The target is a DUF6440 domain-containing protein from Bacillota: MFKKDSDKNKDSKKRFEEIHSENGVANGNRIIVDNETGVHYLFSWSGYSGGITPLLDKDGKPTIKPINE

The starting binder is an antibody Fv, with its heavy (HC) and light (LC) chains each numbered sequentially: VH: QVQLVQSGAEVKKPGESVKVSCKASGYTSTNKTIHWVRQAPGQGLEWMGWINIRNGNTQYNEKFKGRVTITADKSTSTAYMELSSLRSEDTAVYYCARTIRDKDYWGQGTTVTVSS VL: DIQMTQSPSSLSASVGDRVTITCKASQNIYKEFAWYQQKPGKAPKLLISSASRLASGVPSRFSGSGSGTDFTLTISSLQPEDFATYFCQQNFQTPTTFGQGTKVEIK

Folding the sequences together gives this model.
């Protein structure tokens, strides 16, 4: 049992935040946003291997969110 | 208590510029992004850009990039938005805003009227 | 730019009614989505962030759901102070964009 925080919503202080995950038995994809730059990343893993790349939009450019806080 | 106080209403003619101020008060935190959002009469919200008032970094909505300049004076905790080459469709209420954790703070709004 | 389309544009409801407002994004925005409330002459107020996370100080009768492209705001029992215009927002890709609004009026 983890200690209660006031709620998980305060994790906006963390630079890297997971906003999406897709999990298979031994593989998965995650989308992680860097809250300092607004850049989204795709993290893809299979077994012990994984890689990370900027999440590209349909024009081949990084997907960027406006920065809060 | 965090508060955003904006400058007063403006009446302008086409082709002029307007500069709206947004002073943050009652707040001592150092890392702060101020967003600018406008709302034409009876219309929705339109994001213009943001500034980090500590380091001066900005991001603009490309729709406004040639006409909008967002600046800050960190010694007074004040952000500014200047919109140039005004047109009648720039008539709107201009808001400054920020979000801290799960709570947003908005200025009271500054009405800018552009009429010939 | 990502288009946000709300339905309906307006609705009439009575105190105590359950109200549902929908918003559709023109592309997948995952959960980077928010709902705002705005009363006449006032600035908008954040209601829900991350599609379903209730903002600080917002009553529990407000709830949000959805991910991907289809999002819903629900008011479980409408109160007199809830008559307002509601806006959705995507915060996945710059420029952040808003829906055109849904006006909730008293019947």
């Amino acid at each position: 049992m983890f200690k209660k925080d006031s709620d998980k919503n305060k994790d906006s202080k963390k630079r890297f935040e997971e906003i999406h995950s897709e999990n298979g038995v031994a593989n998965g994809n995650r989308i992680i946003v860097d809250n300092e730059t607004g850049v989204h990343y795709l993290f893809s893993w299979s077994g012990y291997s994984g890689g990370i790349t900027p999440l590209l939009d349909k024009d081949g450019k990084p997907t960027i969110k406006p920065i809060n806080e | 208590q965090v508060q955003l106080v904006q400058s007063g209403a403006e009446v302008k003619k086409p082709g002029e510029s307007v500069k709206v101020s947004c002073k943050a008060s009652g707040y001592t935190s150092t890392n702060k992004t101020i967003h600018w959002v406008r709302q034409a009469p009876g219309q929705g919200l339109e994001w213009m850009g943001w500034i980090n008032i500590r380091n001066g970094n900005t991001q603009y909505n490309e729709k406004f990039k040639g006409r909008v300049t967002i600046t800050a004076d960190k010694s007074t905790s004040t952000a500014y938005m200047e919109l140039s080459s005004l047109r009648s469709e720039d008539t709107a209420v201009y808001y400054c805003a920020r979000t801290i954790r799960d709570k947003d703070y908005w200025g009271q709004g500054t009405t800018v009227t552009v009429s010939s | 730019d990502i288009q946000m389309t709300q339905s309906p544009s307006s609705l009439s409801a009575s105190v105590g009614d359950r109200v549902t407002i929908t918003c559709k994004a023109s592309q997948n925005i995952y959960k980077e989505f928010a709902w705002y409330q705005q009363k006449p002459g006032k600035a908008p107020k954040l209601l829900i962030s991350s599609a379903s996370r209730l903002a600080s100080g917002v009553p529990s009768r407000f709830s949000g759901s959805g991910s991907g492209t289809d999002f819903t705001l629900t008011i479980s029992s409408l109160q007199p102070e809830d008559f307002a215009t509601y806006f959705c927002q995507q915060n996945f890709q710059t420029p952040t964009t808003f829906g055109q609004g849904t006006k909730v009026e008293i019947k």

All structures and substitution effects described here come from computational prediction, not from measurement.

## Variant 1: CDR-H1 and CDR-H3

Swapped into the starting design, HC T33V and HC K103D are predicted to boost binding. HC T33 only grazes target I67 and E69, whereas valine, similar in shape but nonpolar, rests against both. HC K103 has no steady partner, and the aspartate just brushes target K4.

Elsewhere, HC R98 gains a salt bridge to target E69 and HC T99 meets target N68, while HC W47 leaves target P66 and LC F92 leaves target I19. A closer fit around the target's C-terminus may explain the gain, though neither substitution is tested alone. Both enter the running best.

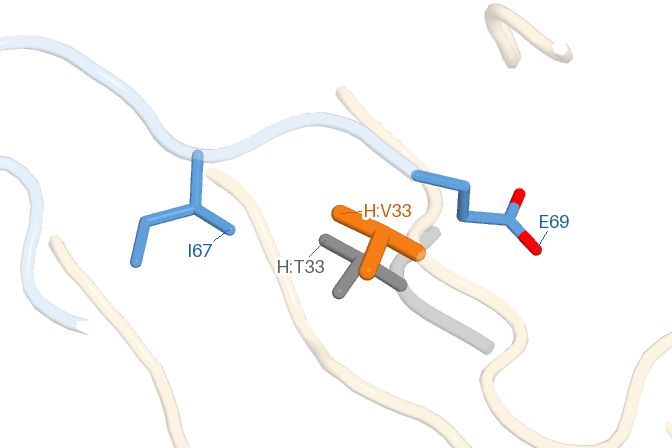
HC T33V beside target I67 and E69, with the old side chain gray, the new one orange and target residues blue. In every panel, a dashed line is a polar contact in that particular model; the text counts only contacts that most of the models share.

## Variant 2: CDR-L1 and CDR-L3

Relative to the running best, LC E32L with LC Q93R weakens the predicted association. Leucine still touches target I19 and K65, but cannot make the glutamate's hydrogen bond to target H40 or its salt bridge to K65. LC R93 replaces a hydrogen bond to target D57 with a salt bridge, and the binder shifts. The new charge pair apparently fails to repay the lost polar contacts, and neither substitution is kept.

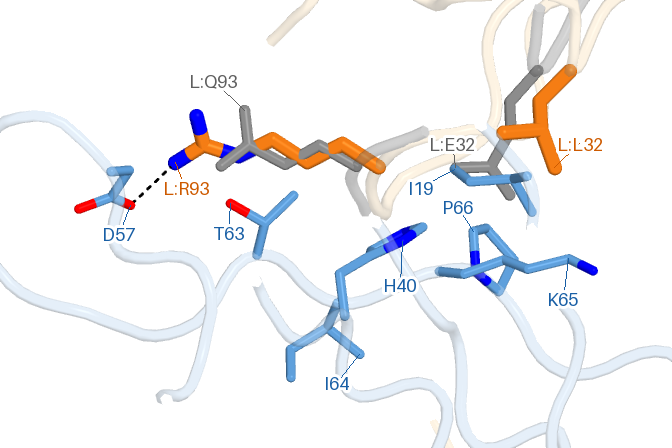
LC E32L and LC Q93R among target residues including I19, H40, D57 and K65.

## Variant 3: CDR-H1 and CDR-L3

If you make HC N31R and LC T94E in this binder, predicted binding stays about level. Where the asparagine skims target E69, arginine lies against it and pairs with target D11. LC E94 keeps the backbone-to-backbone bond with target I64 and trades a further hydrogen bond for packing along target I64, K65 and P66. The binder moves, however, and HC R98 loses its salt bridge. Gains and losses may cancel, and the running best stands.

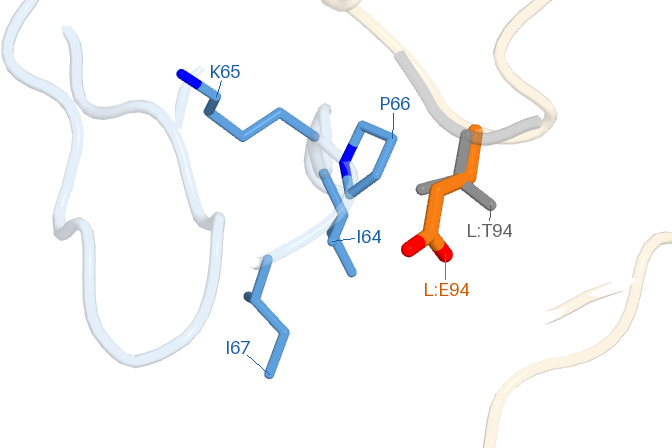
LC T94E alongside target I64, K65, P66 and I67.

## Variant 4: CDR-L1 and CDR-L2

The variant with LC Y30W and LC R53T seems, in the prediction, to bind less strongly than the running best. Tryptophan retains the tyrosine's contacts with target H20 and I31 and adds I19, while the short threonine loses the arginine's contact with target S6. The binder repositions and the HC R98 salt bridge breaks, losses that may outweigh the larger ring's reach. The pair is dropped.

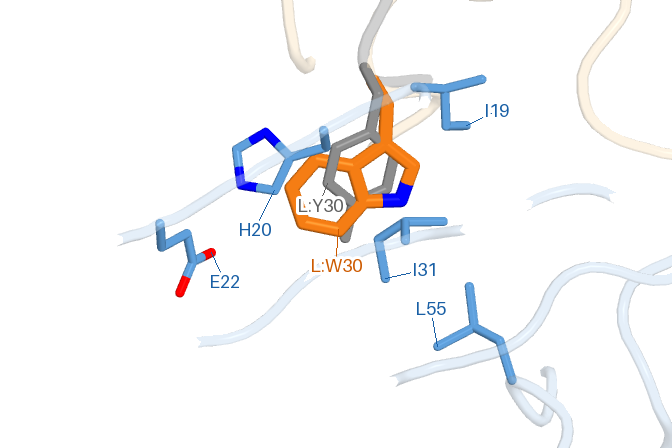
LC Y30W with target I19, H20, E22, I31 and L55.

## Variant 5: CDR-H3 and CDR-L2

The modelled complex bearing HC I100T and LC R53P is likely looser than that of the running best. Threonine sits closer to target E69 than isoleucine does, but proline gives up target S6 and only skims K4. As the binder shifts, HC T99 exchanges packing for a hydrogen bond at target N68. This variant and the previous one both remove LC R53, hinting that the arginine is useful without proving it. Neither substitution is retained.

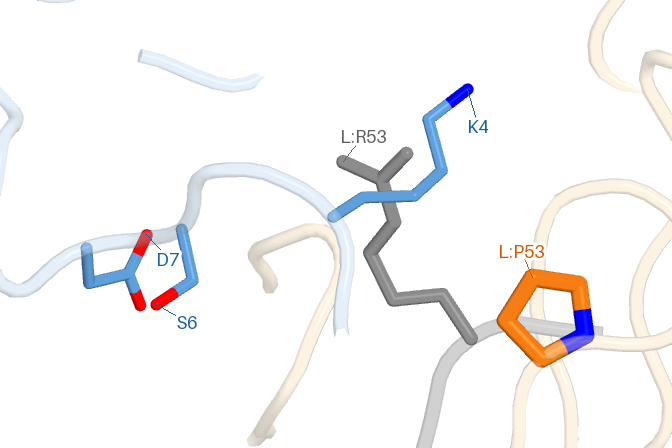
LC R53P near target K4, S6 and D7.

## Variant 6: CDR-H1 and CDR-H3

The predicted outcome of HC K32Y with HC R101L is a greatly destabilized complex. HC K32 lightly touches target E69 and HC R101 shares a backbone hydrogen bond with target D5, but neither replacement finds a steady partner. The HC R98 salt bridge also disappears. Since leucine could make the same backbone bond, the damage may come from altered placement of the loop. The running best is unchanged.

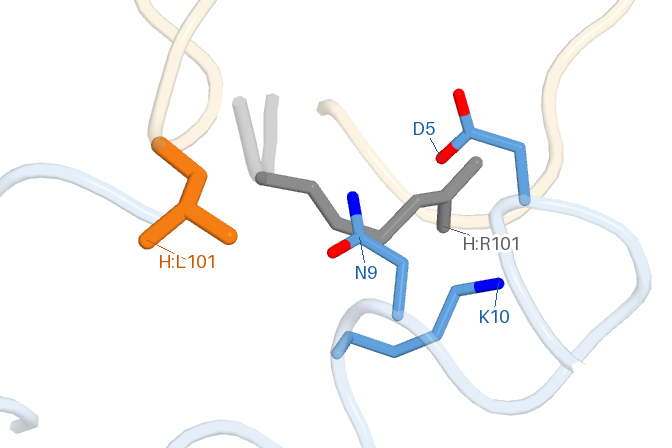
HC R101L with target D5, N9 and K10.

## Variant 7: CDR-H1 and CDR-L3

Swapped into the running best, HC S29T and LC Q93E severely impair predicted binding. Threonine loses the serine's hydrogen bond to target E69. LC Q93 hydrogen-bonds to target D57 and leans on T63, whereas glutamate sets a negative charge beside that aspartate. Repulsion is a plausible cause, although the binder also moves and loses the HC R98 salt bridge. Both substitutions are discarded.

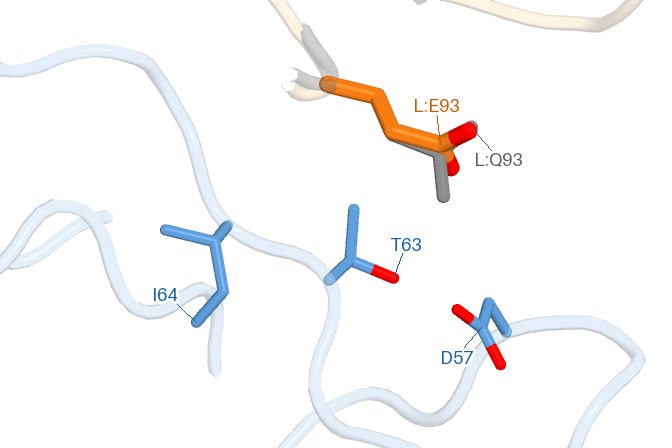
LC Q93E beside target D57, T63 and I64.

## Variant 8: CDR-H1 and CDR-L3

Relative to the running best, HC S29A with LC Q89N weakens the computed association. Alanine lacks the hydroxyl to bond with target E69, and the shorter asparagine loses the glutamine's faint contact with target F2. The missing hydrogen bond may matter more, but the paired change and a shift of the binder leave this uncertain. Neither is carried forward.

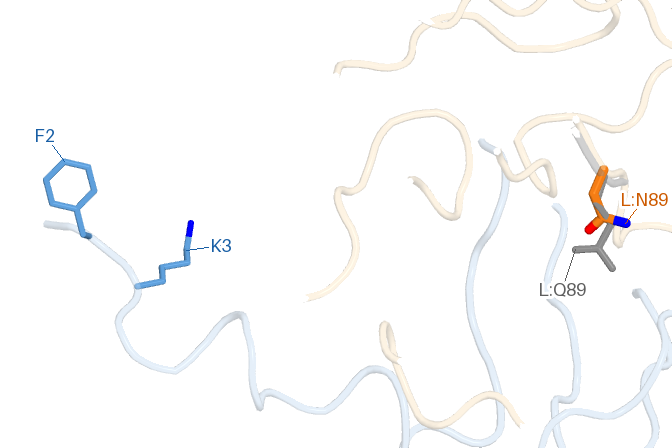
LC Q89N near target F2 and K3.

## Variant 9: CDR-H1 and CDR-H3

If you make HC H35N and HC R101S, predicted binding falls sharply. The histidine touches target M1 and hydrogen-bonds to target N68 and the I67 backbone, while asparagine scarcely reaches I67 or N68. At HC 101, a bond to the backbone of target D5 gives way to one with that of D11. The binder resettles without the HC R98 salt bridge, suggesting a poorer hold on the target's C-terminus. The pair is not kept.

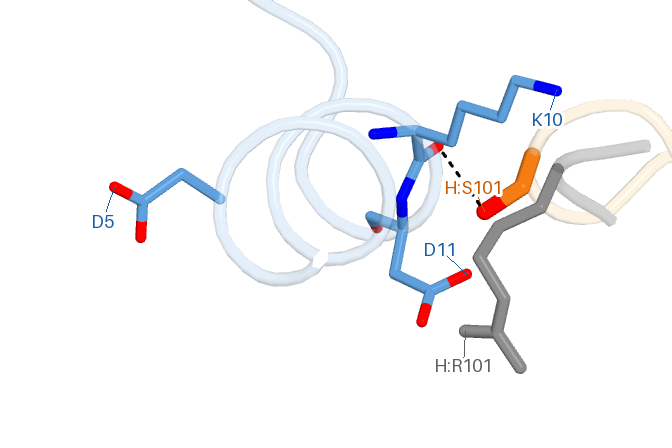
HC R101S with target D5, K10 and D11.

## Variant 10: CDR-H1 and CDR-L3

The variant with HC K32L and LC T94E is predicted to bind more strongly than the running best. Glutamate again keeps the threonine's backbone pairing with target I64 and stretches along I64, K65 and P66. Leucine, like lysine, hardly meets target E69, so its contacts explain little. The binder shifts but, unlike in variant 3, retains the HC R98 salt bridge, which may let the added packing count. Both substitutions join the running best.

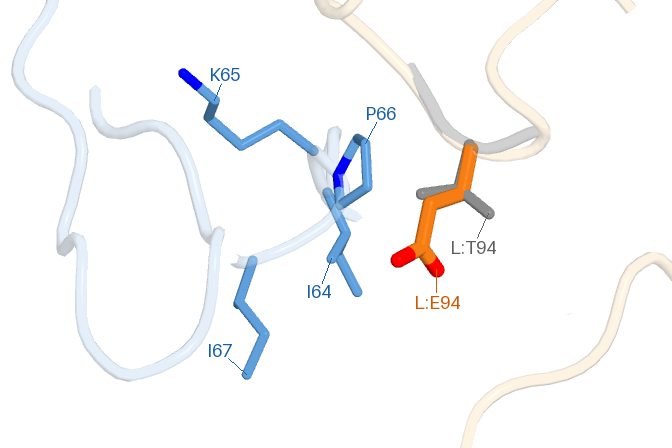
LC T94E next to the target segment from I64 to I67.

## Variant 11: CDR-H1 and CDR-H2

The modelled complex bearing HC N31R and HC N57K is likely tighter than that of the running best. In place of a glancing contact with target E69, arginine hydrogen-bonds to the backbones of target E36 and N68. These partners differ from those in variant 3, so its role appears to depend on context. HC 57 has no steady contact before or after, making the arginine the likelier, though unproven, contributor. Both are carried forward.

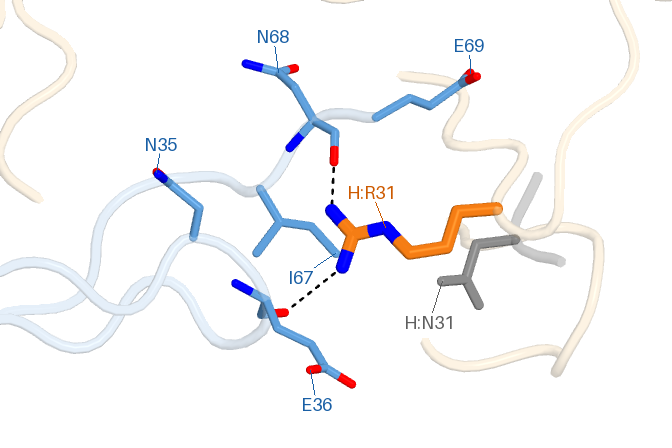
HC N31R among target N35, E36, I67, N68 and E69.

## Variant 12: CDR-H3 and CDR-L3

The predicted outcome of HC T99V with LC E94V is a complex of about the same stability. HC V99 reproduces the threonine's contact with target N68 and its backbone bond to E69. LC V94 no longer packs against target I64, but keeps the backbone bond to it and still touches K65 and P66. Both positions seem to rely on main-chain pairing and modest packing, which valine can supply. The running best stands.

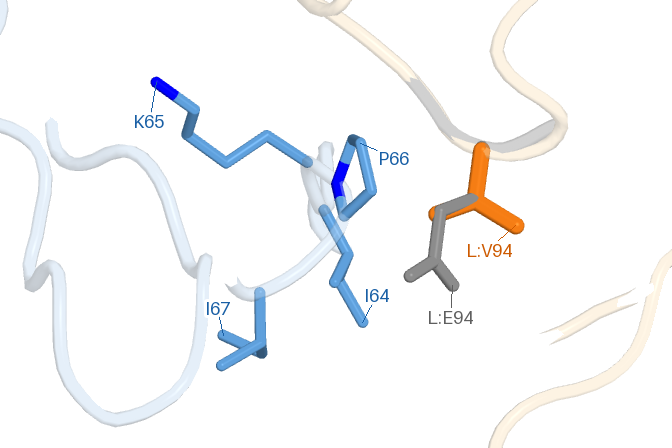
LC E94V alongside target I64, K65, P66 and I67.

## Variant 13: CDR-H3

Swapped into the running best, HC R98Y and HC T99Q greatly impair predicted binding. Tyrosine lies against target E69 but cannot replace the arginine's salt bridge. Glutamine preserves the threonine's contacts with target N68 and E69, while HC V33 loses a backbone hydrogen bond to E69. The lost charge pair is the most plausible cause, and neither substitution is kept.

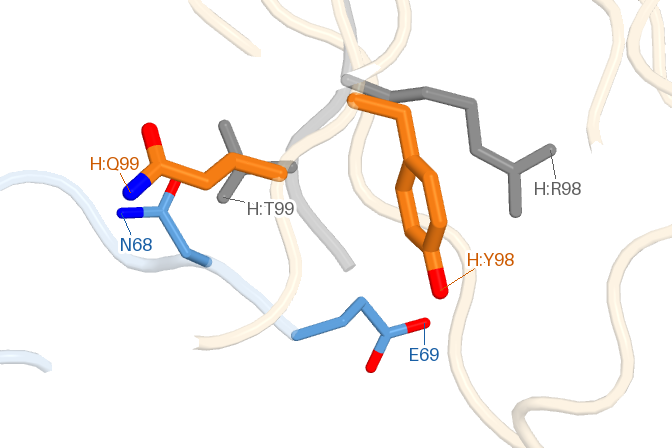
HC R98Y and HC T99Q beside target N68 and E69.

## Variant 14: CDR-H1 and CDR-L3

Relative to the running best, HC V33G with LC F92H drastically weakens the predicted association. Glycine gives up the valine's packing with target I67 and E69, and the backbone bond to E69 goes too. Histidine stays against target H40 and T63 and adds a hydrogen bond to H40, but loses the phenylalanine's contact with L55. The binder shifts, costing HC R31, W50 and R98 contacts as well. Removing nonpolar surface may unseat it, and the pair is dropped.

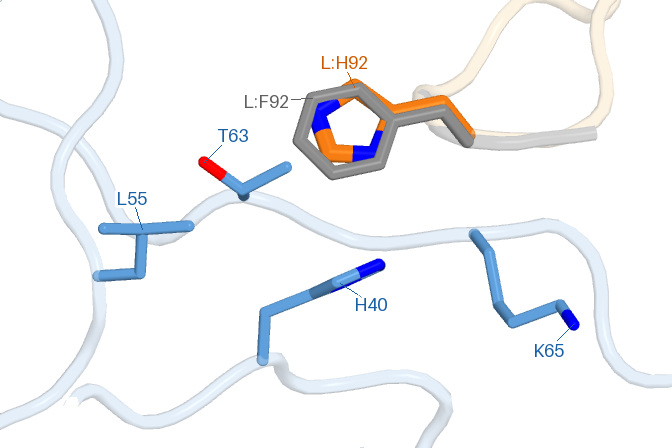
LC F92H among target H40, L55, T63 and K65.

## Variant 15: CDR-H3 and CDR-L1

If you make HC R101Y and LC Y30H, predicted binding goes down. In the running best, HC R101 bonds to the backbone of target K10 and lies against D11, whereas tyrosine rests on target K13 instead. LC H30 keeps target H20 and I31 and adds I19. The arginine's lost contacts offer the readier explanation, though the smaller, more polar histidine ring may also contribute. Neither is retained.

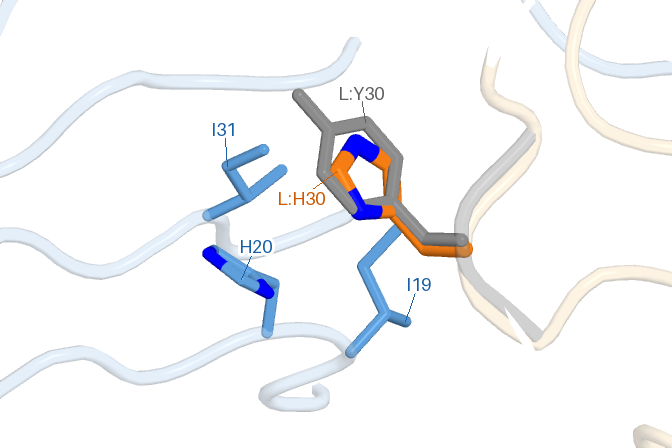
LC Y30H with target I19, H20 and I31.

## Variant 16: CDR-H3

The modelled complex bearing HC R98E and HC T99W is likely far looser than that of the running best. Glutamate replaces the salt bridge to target E69 with a meeting of like charges. Tryptophan keeps the backbone bond to E69 but leaves target N68, while HC V33 loses its packing and HC H35 its bond to N68. Repulsion and bulk may both disturb this site, and the running best stands.

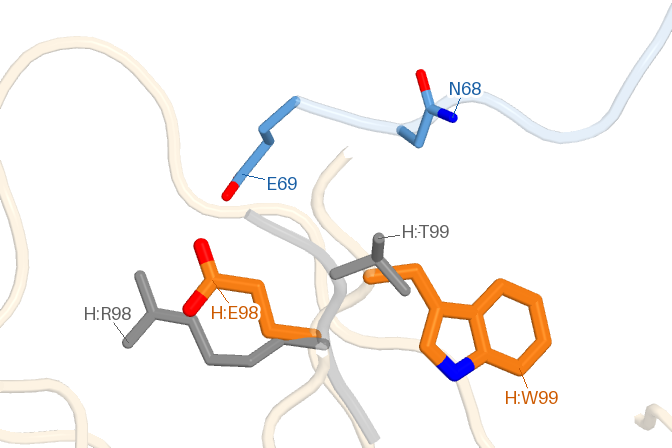
HC R98E and HC T99W beside target N68 and E69.

## The best design and what the target favors

The overall best design is variant 11: VH: QVQLVQSGAEVKKPGESVKVSCKASGYTSTRLVIHWVRQAPGQGLEWMGWINIRNGKTQYNEKFKGRVTITADKSTSTAYMELSSLRSEDTAVYYCARTIRDDDYWGQGTTVTVSS VL: DIQMTQSPSSLSASVGDRVTITCKASQNIYKEFAWYQQKPGKAPKLLISSASRLASGVPSRFSGSGSGTDFTLTISSLQPEDFATYFCQQNFQEPTTFGQGTKVEIK

It carries HC N31R, K32L, T33V, N57K and K103D with LC T94E. It is predicted to bind far better than the starting design, and its interface is modelled with confidence.

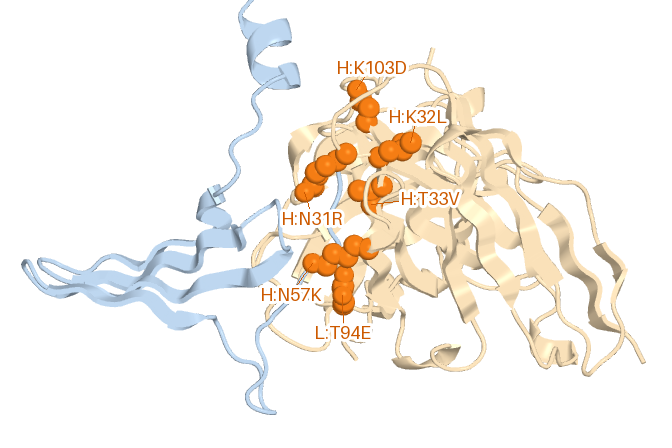
The whole final complex, with the target pale blue, the binder pale orange and side chains that differ from the start as orange spheres.

The predictions favor a binder that holds the target's C-terminal stretch from I64 to E69. On the heavy chain, this means a positive HC R98 facing target E69, hydrogen bonding from HC R31 and H35, and nonpolar packing from HC V33 and W50. HC 99 and LC 94 pair with the target's backbone and appear to tolerate valine, while LC T96 rests on target P66.

Beyond that stretch, the favored design keeps HC R101 near target K10 and D11, an acidic LC E32 at target H40 and K65, and a neutral hydrogen-bond donor, LC Q93, at target D57. Aromatic LC Y30 covers target H20 and I31, and LC F92 covers target H40, L55 and T63.

Because substitutions come in pairs, individual roles remain inferences. With that limit, the predictions argue against acidic side chains facing target D57 or E69, against shrinking HC V33 or H35, and against replacing HC R98, HC R101 or LC R53. They favor new contacts that leave the existing hold on the target's C-terminus intact.